# Antibody loops against a TFIIB cyclin-like domain

The starting design was an antibody Fv modelled against a flowering-plant protein containing a transcription factor TFIIB cyclin-like domain. Its heavy chain (HC) and light chain (LC) gripped an exposed loop and reached a neighboring helix. All structures and binding outcomes here were computed, and none was measured.

Target sequence: MFVWNKSITPCRRSTISVAAAVIYIISQLSDERKLLKDISLATGVAEGTIRNSYKYLYPYVSRLIPSWYAKEEDLKNLSSP

Starting design: VH: EVQLVQSGAEVKKPGASVKVSCKASGYSPGGPLIHWVRQAPGQGLEWMGRIDFIDGATNYAQKFQGRVTMTRDTSISTAYMELSRLRSDDTAVYYCARKSLLYWGQGTLVTVSS VL: QSVLTQPPSVSEAPRQRVTISCSGSSSNIENTYVHWYQQLPGKAPKLLIYYNDNRSAGVSDRFSGSKSGTSASLAISGLQSEDEADYYCAALDSRTKRAVFGGGTKLTVL

Folding the sequences together gives this model.
Amino acid sequence: MFVWNKSITPCRRSTISVAAAVIYIISQLSDERKLLKDISLATGVAEGTIRNSYKYLYPYVSRLIPSWYAKEEDLKNLSSP
Amino acid sequence: EVQLVQSGAEVKKPGASVKVSCKASGYSPGGPLIHWVRQAPGQGLEWMGRIDFIDGATNYAQKFQGRVTMTRDTSISTAYMELSRLRSDDTAVYYCARKSLLYWGQGTLVTVSS
Amino acid sequence: QSVLTQPPSVSEAPRQRVTISCSGSSSNIENTYVHWYQQLPGKAPKLLIYYNDNRSAGVSDRFSGSKSGTSASLAISGLQSEDEADYYCAALDSRTKRAVFGGGTKLTVL
């Protein structure tokens, strides 16, 4: 989980739905992308809610994801919201 | 753009070994696994194994156990696959791939002939 | 003996639509993501569709992927002679973290 700089995101008071969307982003940048259903089951957040939160976060991913975790070229692999 | 560059084609005799290199031009710690896949002429894609580039841990397909060794050199961002006791049916194009098989090297033709 | 099952060949007339199936199990297709590769004669495999339904850059929207349960499908509409190729599905196995491939499907455009 990437929480290196919590102060730069709206999620400093985040709901579990924003946290689930952050997990979804992190999994897409890893060696094993998790299915939305698996993240939904683990977090208790409905898949549609995760997608909506993902859509909200998507424009900010380059600011949310530290450059030491993923490079700009890797962000192209993120699913379109 | 291709981010994995492999070493050049090789011709080997039966019984010899070959070592193919795969250099990453970009690297992401979130996805350290490098897979090796081969394709013999007229055949399908065959998974050989993987190596974790960070800790060096390997996992080999059973068919290649005892003949394949995967290593890496973190200082030059390069992974290696060595296949020993070569046979004519090891003639194939060998590929490295990462990020759940999204990024592939250009392939390395290894020809085994007497 | 490929882990994922594809028909060995499919054929269809120009401008028509064809579907190539890929059957697996809960440990791969159902619980991971499916990729599709196109291999033109004499060429290296090319990533066509990744993570079930995303088209690679430069891939025509005539190509689409989908997944349901333990099966995945590649659909090609408006068939052209240039589409004649071998098509492979691939996935990870969720238990072993190994890659698994289909045996390939030869597409002929008649």

Numbering runs sequentially along each chain, and residues without an HC or LC label belong to the target. CDR-H1 lay against Asp31, Trp68 and Tyr69, while CDR-H3 reached Leu29, Asp31 and Asn77. The LC covered Glu32 through Leu35 and hydrogen-bonded to Lys37. Each variant was compared with the reference, the best design up to that point.

## CDR-H1 and the flanking contacts

The first variant combined HC p.Ser28Tyr and HC p.Leu33Thr. The serine had hydrogen-bonded to Asp74 and the Tyr69 backbone; the leucine had packed on Asp31 and bonded to it through its own backbone. Predicted affinity was essentially unchanged, so the reference stayed. HC Tyr28 made no steady contact, but HC Thr33 added a hydrogen bond to Asp31, perhaps offsetting that loss.

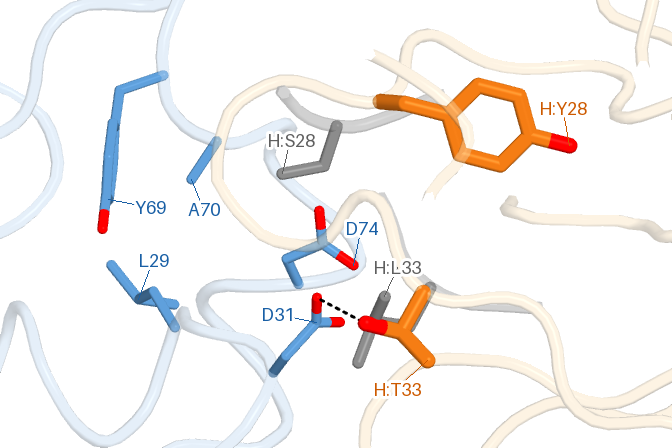
HC p.Ser28Tyr and HC p.Leu33Thr near Asp31, Tyr69 and Asp74, with old side chains gray, new ones orange and target residues blue. The close-ups each come from a single predicted structure, whose polar contacts are dashed; the text counts only contacts that most of the models share.

HC p.Leu102Phe and LC p.Tyr33His replaced a leucine resting on Asn77 and a tyrosine that covered Arg33, Lys34 and Leu35, hydrogen-bonding to the first two. Predicted affinity fell sharply. The complex could not be modelled reliably, leaving the responsible change unknown.

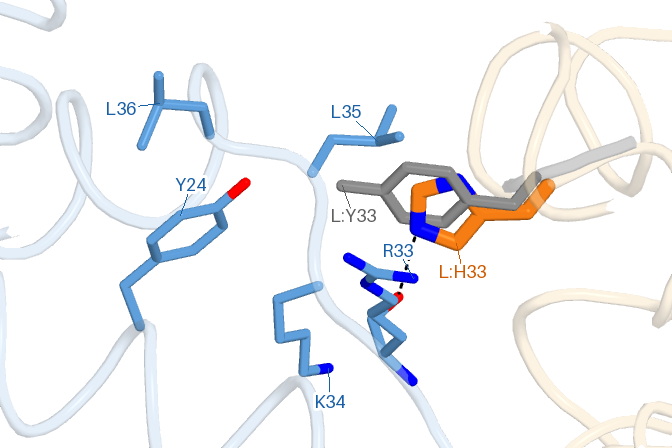
LC p.Tyr33His beside Arg33, Lys34 and Leu35.

HC p.Pro29Asp removed a proline lying against Trp68, while HC p.Leu33Ile altered the Asp31 contact. Predicted binding was much weaker, with no dependable placement of the antibody. Aspartate may have been a poor substitute for a rigid, nonpolar ring, although the isoleucine could also have contributed.

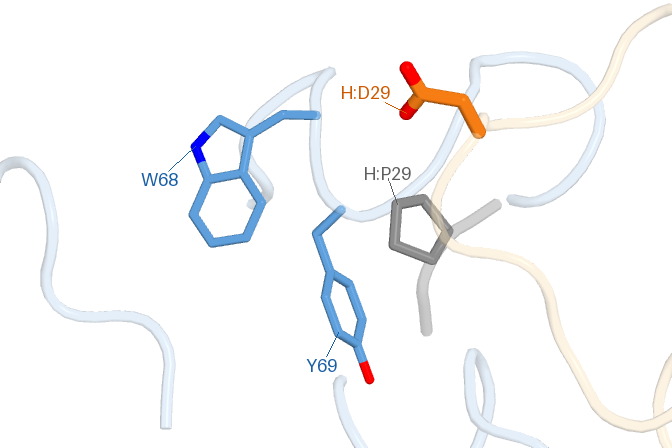
HC p.Pro29Asp near Trp68 and Tyr69, overlaid on the reference pose.

## The light chain around Arg33

LC p.Tyr51Ile and LC p.Leu92Met changed a ring packed against Arg33 and a leucine that grazed Asp31. The pair was predicted to be very harmful, and the binding geometry became uncertain. Aromatic faces suit arginine's flat, charged group, so losing the ring was one plausible cause.

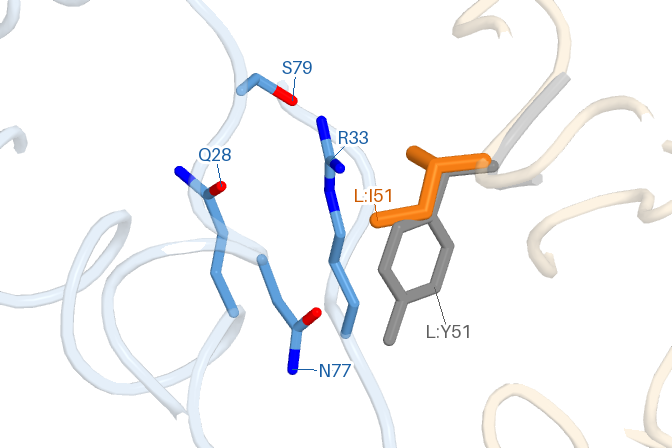
LC p.Tyr51Ile near Gln28 and Arg33, overlaid on the reference pose.

LC p.Ser94Ile changed a residue with no steady target contact. It was predicted to be harmless but brought no gain, and was not kept. The isoleucine likewise found no lasting partner.

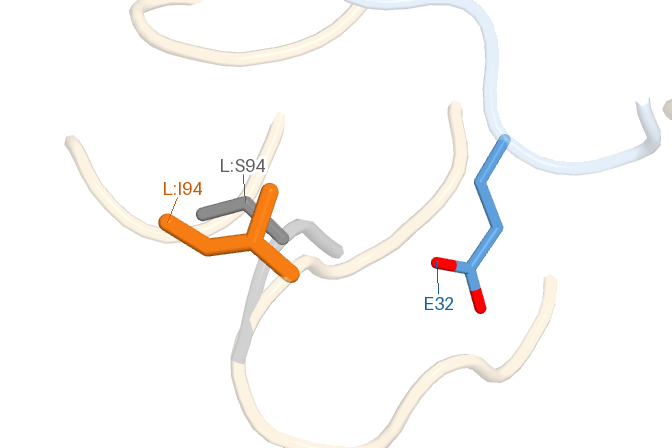
LC p.Ser94Ile near Glu32.

HC p.Leu102Tyr and LC p.Asn54Tyr enlarged the leucine on Asn77 and an asparagine that brushed Arg33 and Ser79. Predicted affinity fell steeply. No trustworthy arrangement emerged, so crowding by either ring remained only a possibility.

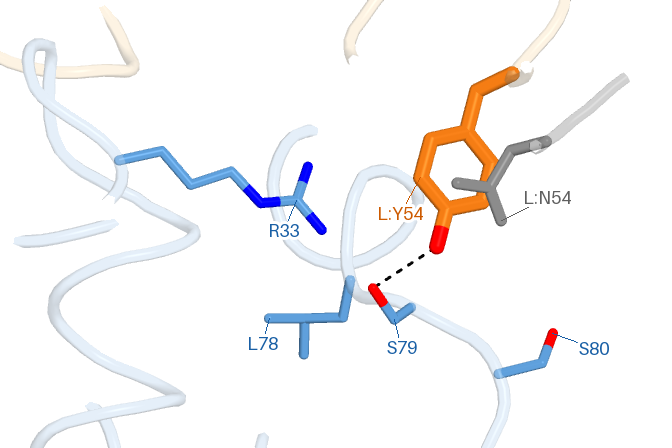
LC p.Asn54Tyr near Arg33 and Ser79.

LC p.Tyr33Glu and LC p.Tyr51Leu replaced both tyrosines that packed on Arg33. Predicted binding was far weaker, and the model gave no reliable complex. A potential charge pair apparently could not compensate for removing both rings.

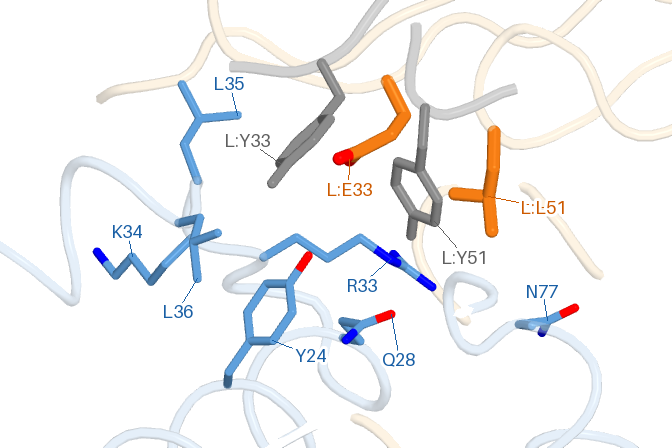
LC p.Tyr33Glu and LC p.Tyr51Leu around Arg33, Lys34 and Leu35.

HC p.Gly26Asp changed a glycine that skimmed Glu73, and LC p.Tyr33Asp changed the tyrosine spanning Arg33 through Leu35. Predicted affinity rose, and this variant became the reference. LC Asp33 formed a salt bridge with Arg33, while HC Asp26 packed on Lys71 despite the nearby negative charge of Glu73. New hydrogen bonds reached Gln28, Glu32 and Lys37, though HC Gly30 lost its bond to Asp31. Placing acids beside basic residues probably helped, but their contributions could not be separated.

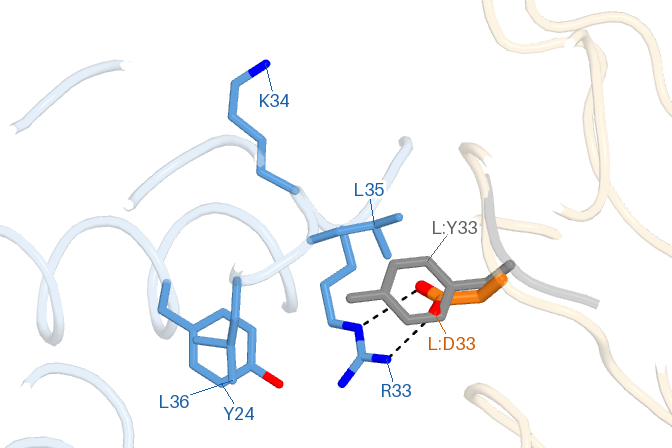
LC p.Tyr33Asp beside Arg33, Lys34 and Leu35.

HC p.Ser100Tyr replaced a serine bonded to the backbone of Asp31 and Glu32, while LC p.Asp33Tyr reversed the change that had paired with Arg33. Predicted affinity was lower, and neither was kept. HC Tyr100 packed along Asp31 through Arg33, and LC Tyr33 recovered its original contacts. That packing apparently did not repay the lost salt bridge and hydrogen bonds.

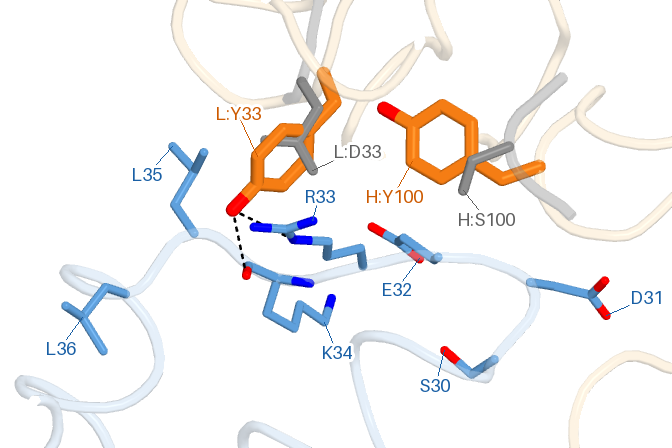
HC p.Ser100Tyr and LC p.Asp33Tyr along Asp31 through Leu35.

## CDR-H1 along the target loop

HC p.Gly31Trp enlarged a glycine that lightly touched Leu29, Ser30 and Asp31, and LC p.Asp33Tyr again removed the Arg33 salt bridge. Together they were predicted to strengthen binding, giving a new reference that also retained HC Asp26. The tryptophan packed on all three loop residues and Asp74, and hydrogen-bonded to the Ser30 backbone. LC Tyr33 again covered Arg33 through Leu35, HC Gly30 regained its bond, and LC Tyr50 bonded to Asn77. The indole probably filled space that glycine had left empty.

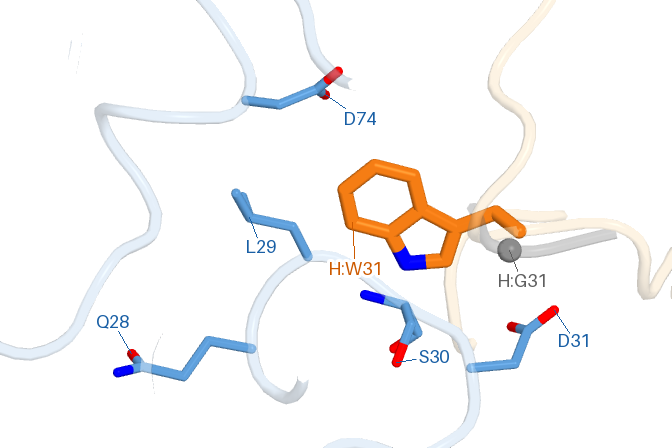
HC p.Gly31Trp against Leu29, Ser30, Asp31 and Asp74.

HC p.Gly30Tyr and HC p.Lys99Tyr changed a glycine bonded backbone to backbone with Asp31 and a lysine now salt-bridged to Asp74. Predicted affinity dropped greatly. HC Tyr30 kept the backbone bond and packed on Ser30 and Tyr69, but HC Pro29 lost Tyr69, and HC Trp31 lost its Ser30 bond and Asp74 contact. HC Tyr99 offered Asp74 only a hydrogen bond. Both disturbed packing and lost charge pairing may have mattered.

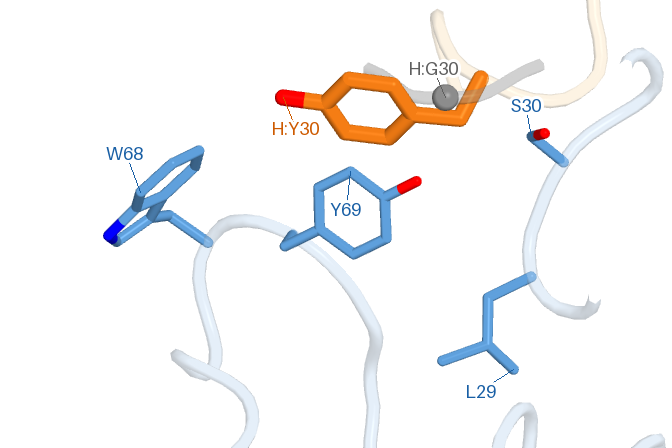
HC p.Gly30Tyr near Ser30, Trp68 and Tyr69.

HC p.Asp26Ser removed an acid now salt-bridged to Lys71, while HC p.Trp31Tyr reduced the ring covering the loop and Asp74. Predicted binding was about the same, and the reference stood. HC Ser26 only grazed Lys71, but HC Tyr31 still covered Leu29 through Asp31 and bonded to the Gln28 backbone. Either aromatic therefore seemed able to serve here.

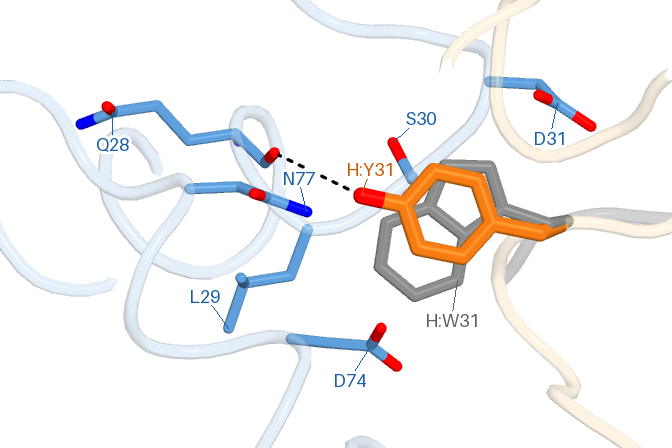
HC p.Trp31Tyr beside Gln28, Leu29, Ser30 and Asp31.

HC p.Gly30Tyr was next paired with HC p.Pro32Asn, changing the glycine bonded to Asp31 and a proline that scarcely reached it. The combination was predicted to weaken binding severely. HC Asn32 gained a backbone bond to Asp31, yet HC Tyr30 again packed on Ser30 and Tyr69 while HC Pro29 lost Tyr69 and HC Trp31 lost its Ser30 bond. The repeated pattern suggested that this ring displaced its neighbors, although it was never tested alone.

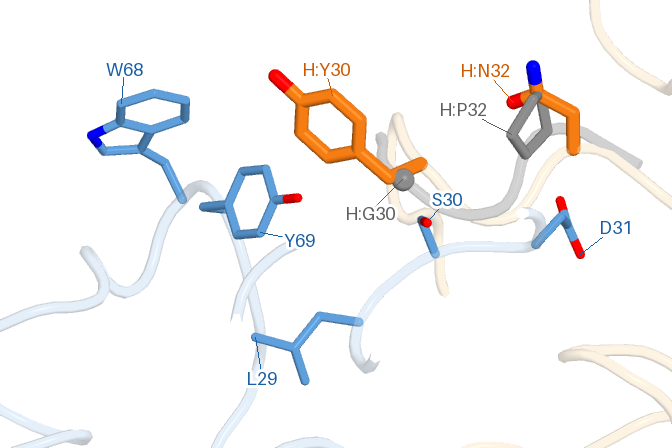
HC p.Gly30Tyr and HC p.Pro32Asn near Ser30, Asp31 and Tyr69.

HC p.Leu33Asp changed only the leucine that packed on and backbone-bonded to Asp31. Predicted affinity fell. Both contacts survived, but two negative charges now sat together. Repulsion was the likely cause, consistent with the earlier tolerance of neutral threonine.

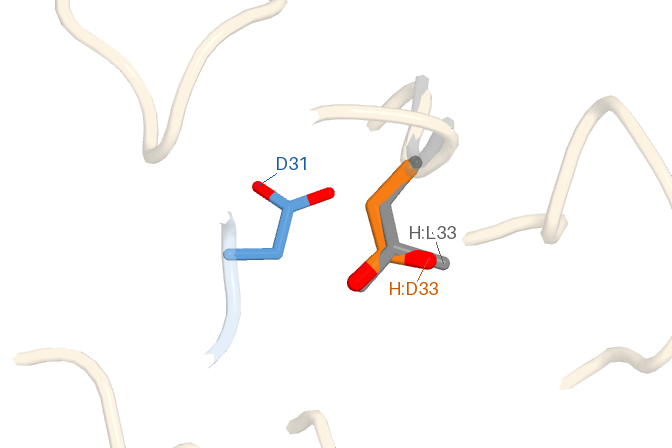
HC p.Leu33Asp beside Asp31.

## CDR-H3 and the helix near Asp74

HC p.Lys99Phe replaced the lysine paired with Asp74. This single change was predicted to be highly harmful. Phenylalanine made only glancing contact with Asp31, Asp74 and Asn77, and LC Tyr50 lost Asn77. Together with the earlier tyrosine substitution, this suggested that the acidic patch needed a positive partner.

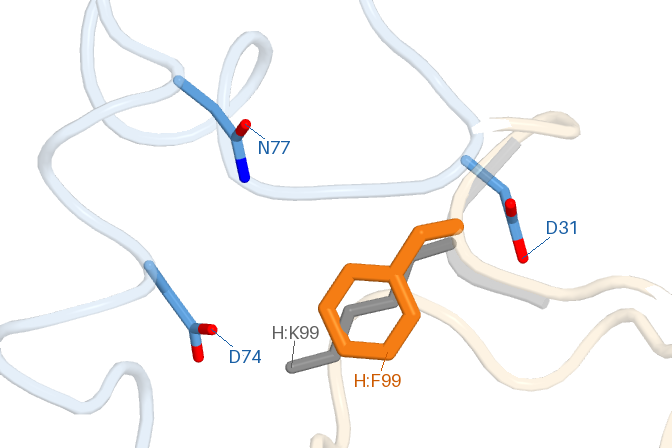
HC p.Lys99Phe near Asp31, Asp74 and Asn77.

HC p.Asp26Trp and LC p.Tyr51Thr replaced the acid paired with Lys71 and the ring against Arg33. Predicted binding was much weaker. Tryptophan still packed on Lys71, but threonine made no steady contact. Since the Lys71 salt bridge had seemed dispensable earlier, the lost LC ring was the likelier cause.

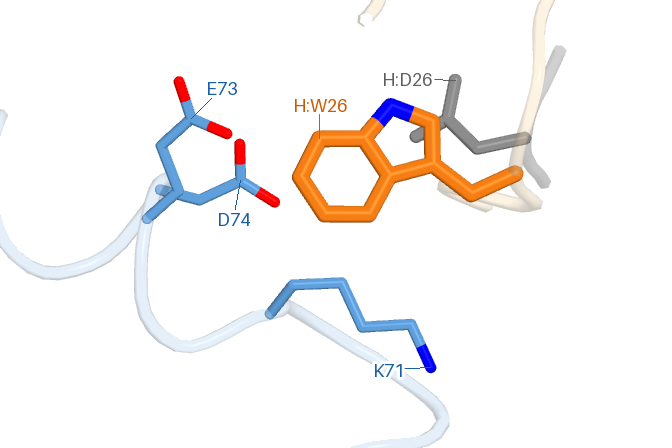
HC p.Asp26Trp near Lys71, Glu73 and Asp74.

HC p.Ser100Asp and HC p.Leu102Asp changed a serine hydrogen-bonded to Asp31 and a leucine now only brushing Asn77. Predicted affinity was far lower, and no convincing complex formed in the model. Adding two acids near an already acidic surface plausibly caused repulsion.

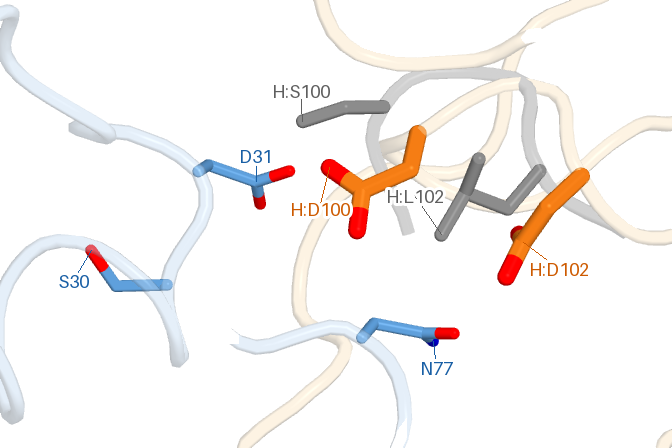
HC p.Ser100Asp and HC p.Leu102Asp near Asp31 and Asn77, overlaid on the reference pose.

HC p.Ser100Tyr, this time alone, replaced the serine bonded to Asp31. Predicted affinity rose, and the change was kept. The ring packed on Asp31 and Arg33, while HC Lys99 gained packing on Asp74 and LC Lys97 on Glu32. Broader coverage probably outweighed the lost hydrogen bond. This design differed from the earlier HC Tyr100 variant only by HC Trp31, which supported crediting the tryptophan too.

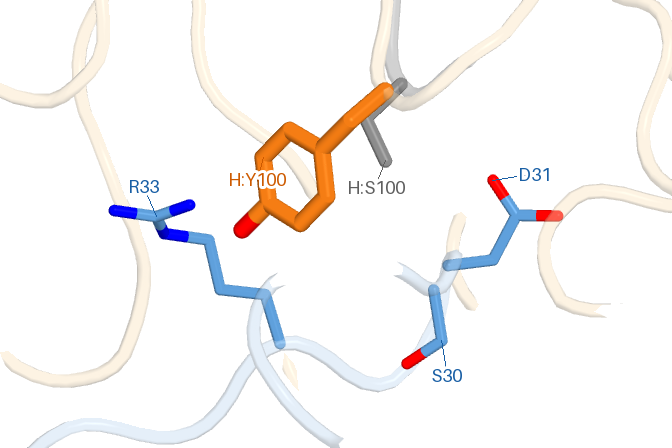
HC p.Ser100Tyr beside Ser30, Asp31 and Arg33.

## The whole interface

The best design carried HC p.Gly26Asp, HC p.Gly31Trp and HC p.Ser100Tyr, with the original LC. Its complex was modelled confidently, and its predicted binding was far stronger than that of the starting design.

Final design: VH: EVQLVQSGAEVKKPGASVKVSCKASDYSPGWPLIHWVRQAPGQGLEWMGRIDFIDGATNYAQKFQGRVTMTRDTSISTAYMELSRLRSDDTAVYYCARKYLLYWGQGTLVTVSS VL: QSVLTQPPSVSEAPRQRVTISCSGSSSNIENTYVHWYQQLPGKAPKLLIYYNDNRSAGVSDRFSGSKSGTSASLAISGLQSEDEADYYCAALDSRTKRAVFGGGTKLTVL

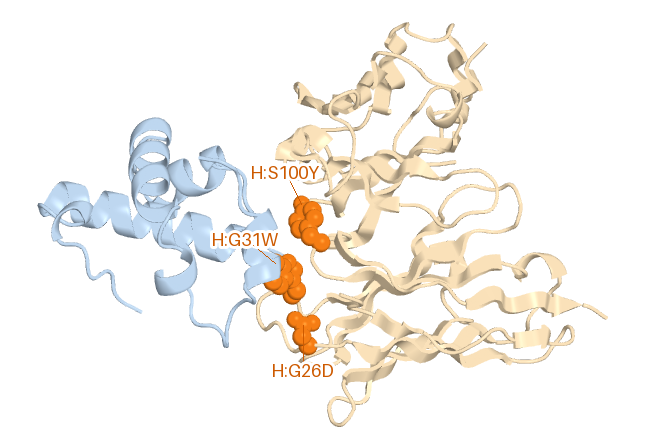
The whole final complex, with the target pale blue, the binder pale orange and side chains differing from the start as orange spheres.

The predictions favored aromatic coverage of the loop from Leu29 to Leu35: tryptophan, or possibly tyrosine, at HC 31, tyrosine alongside it at HC 100, and tyrosine at LC 51 against Arg33. LC 33 accommodated tyrosine or, in one pairing, a salt-bridging aspartate. They also favored positive HC Lys99 opposite Asp74 and an uncharged residue at HC 33 beside Asp31. Hydrogen bonds from HC Tyr103 and LC Tyr50 to Asn77 and from LC Asn31 to Lys37, with a salt bridge from LC Lys97 to Glu32, completed the grip. HC 26 and LC 94 appeared more permissive.

The predictions argued against acids facing Asp31 and against aromatic replacements for HC Lys99. They also favored leaving HC Pro29, HC Gly30, HC Leu102 and LC Tyr51 in place, although that evidence came only from paired changes.